Substitutions in a minibinder against a Bet v I/Major latex protein domain

The target was a Bet v I/Major latex protein domain-containing protein from Lamiales.

Target sequence: MAFLRNKLVAHVAFKAGGDVYHRLFTNNPPHLTKVTPSKFQSCELHEGTFGTNGSILQWTYTVDGEVQTCKQIIQNVDEEKKQFSYKFIEGDLLELYKDFVVTCHVETRDGVDYITWTIDYELLKADNPHPINILKFVIGFTKDIETHMFG

Starting binder sequence: MKKKFIIRKDRKDKDGNREYYYIAERGPDGSLTLTFKIKFDNDDDREEYIIVRQEFELDDDDDDDEEEIIEEAFEEFKDFAKEVIRLILDD

Predicted structure:
Amino acid sequence: MAFLRNKLVAHVAFKAGGDVYHRLFTNNPPHLTKVTPSKFQSCELHEGTFGTNGSILQWTYTVDGEVQTCKQIIQNVDEEKKQFSYKFIEGDLLELYKDFVVTCHVETRDGVDYITWTIDYELLKADNPHPINILKFVIGFTKDIETHMFG
Amino acid sequence: MKKKFIIRKDRKDKDGNREYYYIAERGPDGSLTLTFKIKFDNDDDREEYIIVRQEFELDDDDDDDEEEIIEEAFEEFKDFAKEVIRLILDD
Repeated sequence: MAFLRNKLVAHVAFKAGGDVYHRLFTNNPPHLTKVTPSKFQSCELHEGTFGTNGSILQWTYTVDGEVQTCKQIIQNVDEEKKQFSYKFIEGDLLELYKDFVVTCHVETRDGVDYITWTIDYELLKADNPHPINILKFVIGFTKDIETHMFG
Repeated sequence: MKKKFIIRKDRKDKDGNREYYYIAERGPDGSLTLTFKIKFDNDDDREEYIIVRQEFELDDDDDDDEEEIIEEAFEEFKDFAKEVIRLILDD
């Protein structure tokens, strides 16, 4: 089998209201460094304006006890759907993956808020590990946000 | 022709509060899609799940046993799914 398209999805319930998550992730991403400083150490706007297509964010973050950096370009912002994507254009994880795109989608159903994280990626080499650690990371900081808001 | 393999772990009491699904699907374009889903049986009405999906292109090679290739890919995919369970859920 020659060609792999890979997708990891986490659909997680949380109590912090969908609009708060959307505004936090698109309009005020640096606040994550205060919400969960063990996971996010810095966030800088490298280009453009927060929450807009084509803007570029630079992060320092910790996964599996290792500090990593990245640059992400924001794509497919849809304020009505409460959905956005960011594509990794630089960083440590691009040593293992290409076309690495994370999509955030927030919704409310029957009074319960949900966030859906979708990770789309290709392995640079067939033997590279899959980014299960990144899926764990996004689940983890979603729970940290909930704890910060209600804990 | 669509071939579908569904493996479902039955719901259990609180010690078995997870459902696992393994699905293999063959698309009309010749693609093979392997899906692993974990559905959590929460005490409240909250719906939580994890999905792992891989999509492959299969060659139309007359000498290949397509079913054996699909089954082998599915066994490797089950190993991937076990790592997801171990790394995300068992710690």

All structures were computer models, and the effects on binding were predicted from their interfaces rather than measured.

1. The first variant made L32A and R46I in the binder. L32 had no lasting target contact, while R46, on strand 4, lay against target A13 and V112. Predicted affinity rose, and this became the baseline. A32 stayed off the interface, and I46 only grazed target A13, K15, V112 and Y114. Removing a positive charge near target K15 may have helped, though neither substitution was tested alone.

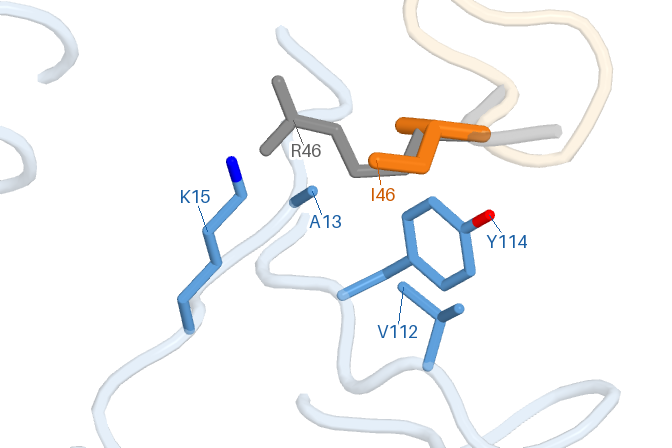
R46I with target A13, K15, V112 and Y114, showing the old side chain in gray, the new in orange and target residues in blue. Each close-up shows one of several predicted models, with close polar atoms joined by dashes; only those that persist from model to model count as bonds in the text.

2. E48K, Y49D and E83Y came next. On strand 4, E48 touched target V12 and A13, hydrogen-bonding to the latter's backbone, and Y49 lay against target H11 with their backbones paired. E83, on helix 1, brushed target I132. Predicted affinity fell sharply, and the baseline stood. K48 retained only target V12, and binder E47 lost its bonds to target R109 and Y114. D49 and Y83 kept their predecessors' contacts, making the charge reversal at 48 a plausible cause.

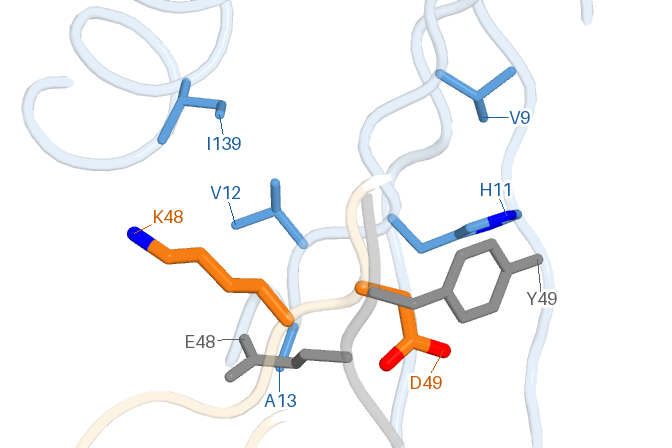
E48K and Y49D with target V9, H11, V12, A13 and I139.

3. I51A and F56Q changed two hydrophobic residues on strand 4. I51 touched target V9 and paired with its backbone, and F56 rested on target L4. A large fall in predicted affinity ruled the variant out. The binder could not be placed reliably, so lost nonpolar contact was only a possible explanation.

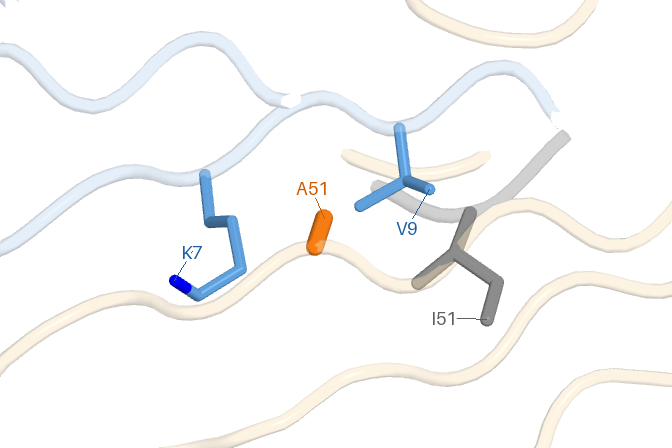
I51A laid onto the baseline pose, with target K7 and V9.

4. This variant combined F5L, Y49R and E57D. F5, on strand 1, had no regular target partner, Y49 met target H11, and E57, on strand 4, skimmed target A2 and F3. Predicted affinity rose, so all three joined the baseline. R49 preserved the contacts with target H11 despite approaching the like-charged target R109, D57 grazed target A2, and L5 remained uninvolved. Binder E48 gained a salt bridge to target K143, which might explain the rise but could not be traced to one substitution.

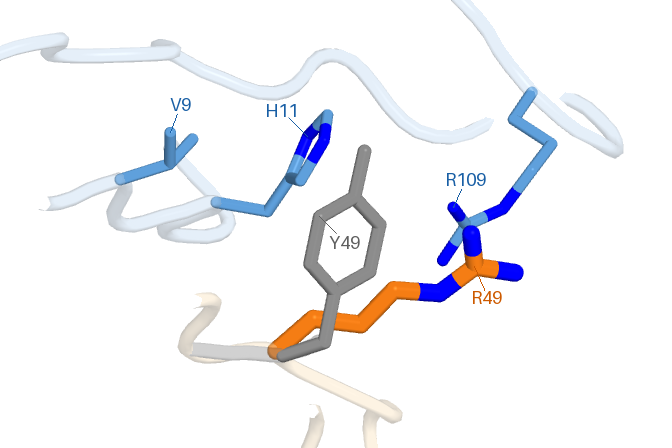
Y49R with target V9, H11 and R109.

5. I51D and R53Q altered strand 4 residues whose backbones hydrogen-bonded to target V9 and K7, respectively. Predicted affinity was essentially unchanged, and the baseline was kept. Both bonds survived, and D51 still touched target V9. These positions seemed to contribute mainly through strand pairing, which many side chains can support.

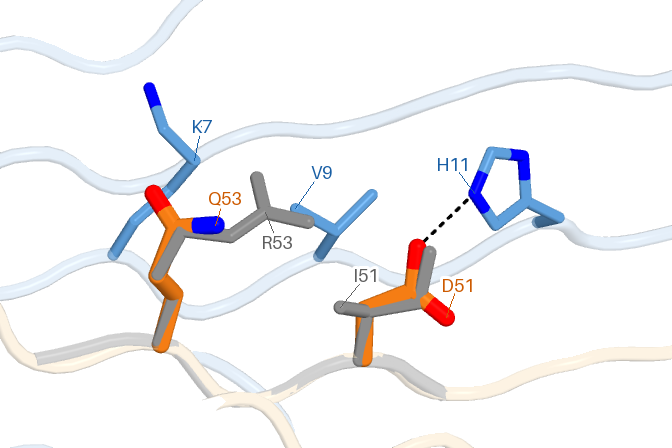
I51D and R53Q with target K7, V9 and H11.

6. E47P was paired with I51D. E47, on strand 4, made a salt bridge to target R109 and a backbone hydrogen bond to target Y114, while I51 faced target V9. Predicted affinity fell, and the pair was dropped. P47 met target I139 instead, D51 added a hydrogen bond to target H11, and binder E48 exchanged target V12, A13 and K143 for H11 and Y114. Since I51D had been tolerated, proline, lacking both charge and a backbone NH, probably disturbed this end of the strand.

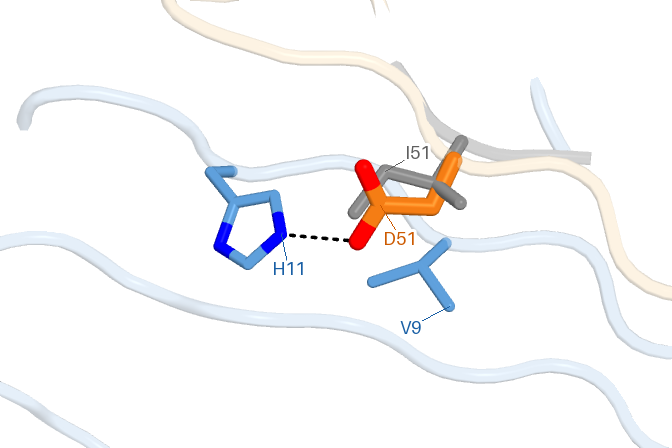
I51D with target V9 and H11.

7. V52I, E55L and F80L were made together. On strand 4, V52 touched target L8, and E55 held target R5 by backbone pairing and a salt bridge. F80, on helix 1, sat against target H130 and I132. The variant was rejected after a steep fall in predicted affinity. The binder shifted, leaving I52 grazing target K7 and L55 without a stable partner, although L80 kept both neighbours. Losing the hold on target R5 likely contributed.

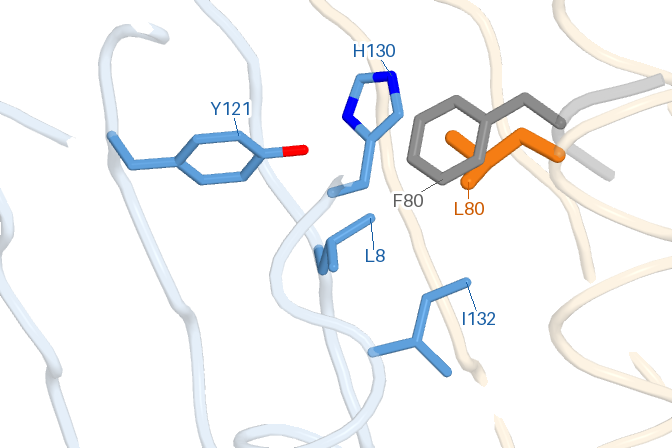
F80L with target L8, Y121, H130 and I132.

8. I69A and F80L both lay on helix 1, where I69 had no persistent target contact and F80 met target H130 and I132. Predicted affinity fell far below the baseline. A69 brushed target M1, L80 added target L8, and binder I88 lost target K136. These small changes did not explain the fall. Smaller side chains might have weakened the binder's core or the helix's fit.

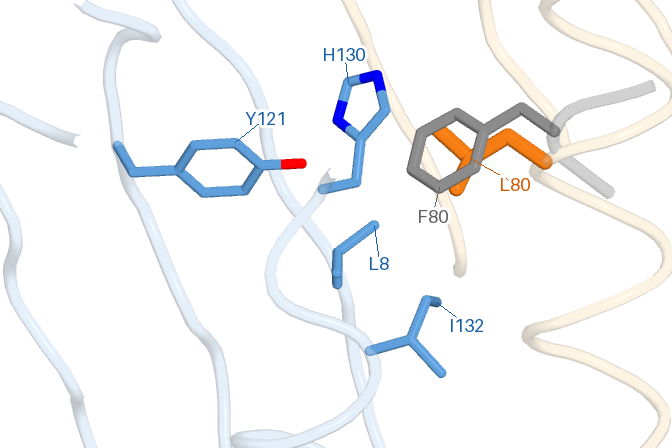
F80L beside target L8, Y121, H130 and I132.

9. I51D, E55L and F80L replaced residues contacting target V9, R5, and the H130 and I132 pair, respectively. The result was a large fall in predicted affinity, and nothing was retained. No dependable binding arrangement emerged. Given variant 5, E55L and F80L were the likelier causes.

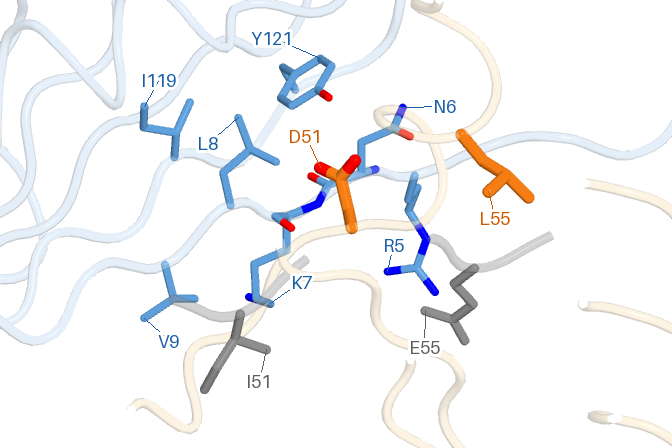
I51D and E55L laid onto the baseline pose, with target R5, N6, K7, L8, V9, I119 and Y121.

10. E47V, F56R and D91F followed. E47 bonded to target R109 and Y114, F56 leaned on target L4, and the terminal D91 had no consistent partner. Predicted affinity fell heavily, leaving the baseline in place. V47 moved to target I139, R56 met target M1 and F3, and F91 stayed free. Binder E48 lost its links to target V12, A13 and K143. The resemblance to variant 6 suggested that E47 kept this segment aligned, though F56R may also have hurt.

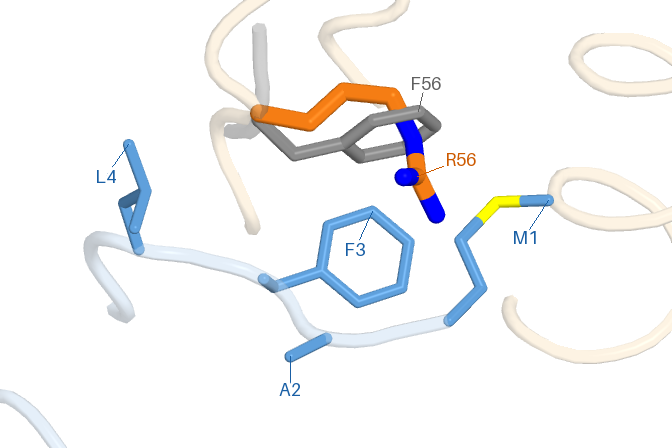
F56R with target M1, A2, F3 and L4.

11. R53Q was combined with E55L. R53 paired with the backbone of target K7, and E55 with that of target R5, whose charge it also complemented. Predicted affinity fell markedly, and neither was kept. Both pairings persisted and L55 still touched target R5, but the salt bridge was gone, and binder F56 moved from target L4 to F3. With R53Q tolerated earlier, the missing carboxylate at 55 was the probable cause.

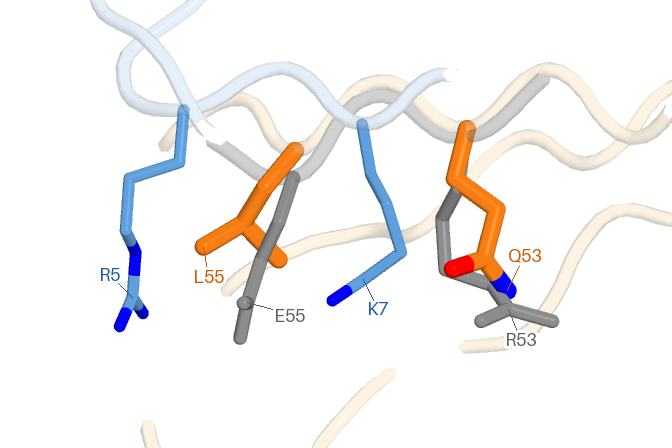
E55L and R53Q with target R5 and K7.

12. This variant carried E48M and L87Y. E48 engaged target V12, A13 and K143, while L87, on helix 1, touched target I132 and made a backbone hydrogen bond to target K136. A sharp fall in predicted affinity excluded it. Y87 gained target D64 and N133, but the binder shifted: M48 lay on target I139, and E47 replaced R49 as the backbone partner of target H11. The strand had apparently slipped, perhaps for want of E48's polar bonds.

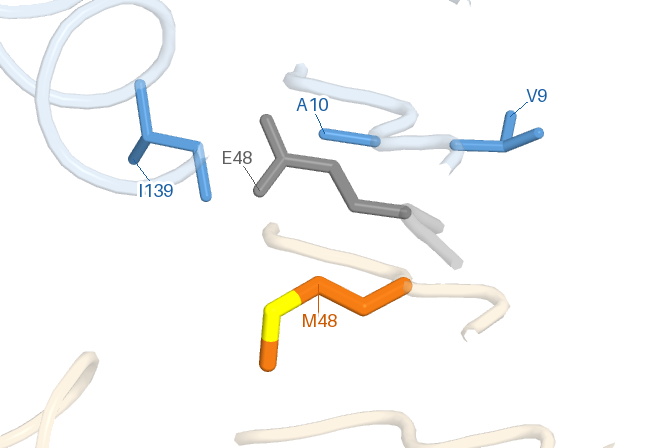
E48M with target V9, A10 and I139, the old binder laid onto the new pose.

13. R49H, D57E and L87M changed residues that contacted target H11, grazed target A2, and met target I132 and K136, respectively. Predicted affinity held about level, so the baseline remained. H49 kept target H11 without the like-charge approach, E57 reached target L4, and M87 added target N133. A salt bridge formed between binder D90 and target K136 as that between binder E48 and target K143 disappeared, so gains and losses may have cancelled.

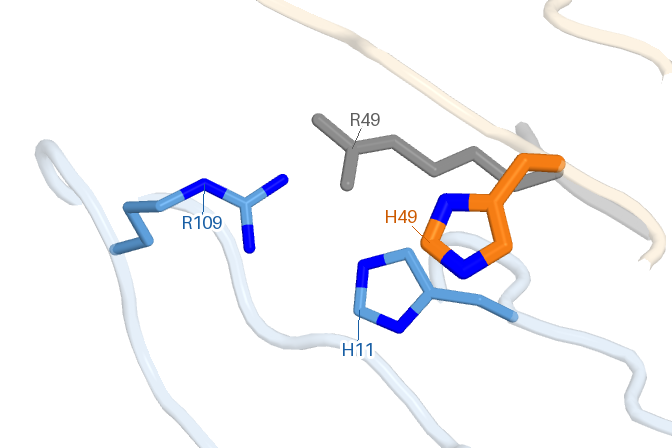
R49H with target H11 and R109.

14. E48W and I51N replaced the glutamate beside target V12, A13 and K143 and the isoleucine opposite target V9. Predicted affinity fell steeply, and both were discarded. The model gave no trustworthy placement. As position 51 had accepted a polar residue, the bulky, uncharged tryptophan was the stronger suspect.

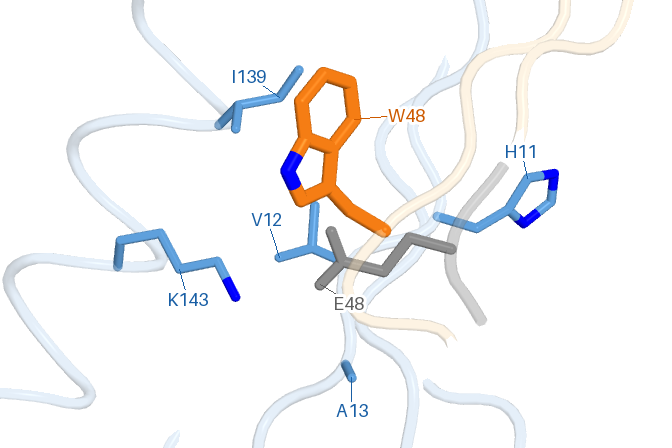
E48W with target H11, V12, A13, I139 and K143.

15. R49A and D57N were tested together. R49 lay along target H11, and D57 lightly touched target A2. Predicted affinity fell by a wide margin, and the baseline stayed. A49 still contacted target H11 and N57 gained backbone pairing with target F3, so the contacts offered no clear explanation. A short side chain at 49, as in variant 2, or the lost charge at 57 could have mattered.

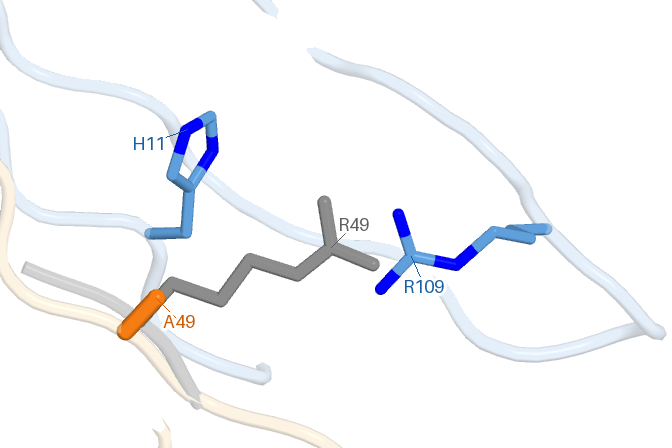
R49A with target H11 and R109.

The best design overall was variant 4, which carried F5L, L32A, R46I, Y49R and E57D and had higher predicted affinity than the start.

Final binder sequence: MKKKLIIRKDRKDKDGNREYYYIAERGPDGSATLTFKIKFDNDDDIEERIIVRQEFDLDDDDDDDEEEIIEEAFEEFKDFAKEVIRLILDD

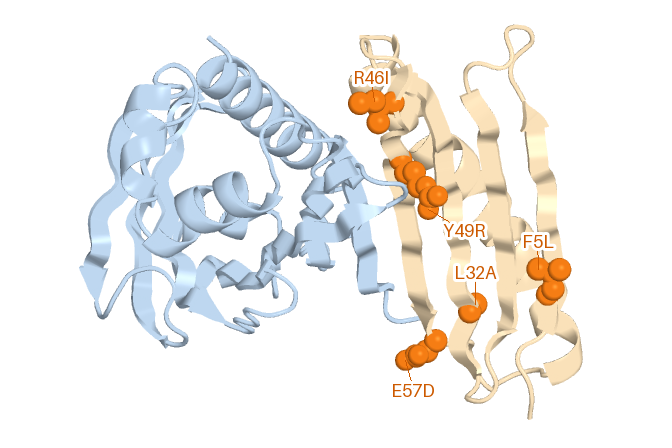
The final complex, with the target in pale blue, the binder in pale orange and side chains differing from the start as orange spheres.

The predictions favored a binder strand paired with the backbone of target R5, K7, V9 and H11, with acidic side chains near both ends: binder E47 for target R109, E48 for target K143, and E55 for target R5. Every variant replacing one of these glutamates lost predicted affinity, although each carried other substitutions. Between them, binder positions 51 and 53 tolerated aspartate and glutamine, and 49 appeared to suit a sizeable residue such as tyrosine, arginine or histidine.

The favored nonpolar contacts placed binder I46 by target A13, V52 on target L8 and F56 on target L4, with binder F80, V84, L87 and I88 gathered around target I132. The models argued against removing the three glutamates and, less directly, against polar residues at binder position 56, leucine at 80 or short side chains at 49. New contacts did not rescue predicted affinity when the strand moved out of alignment.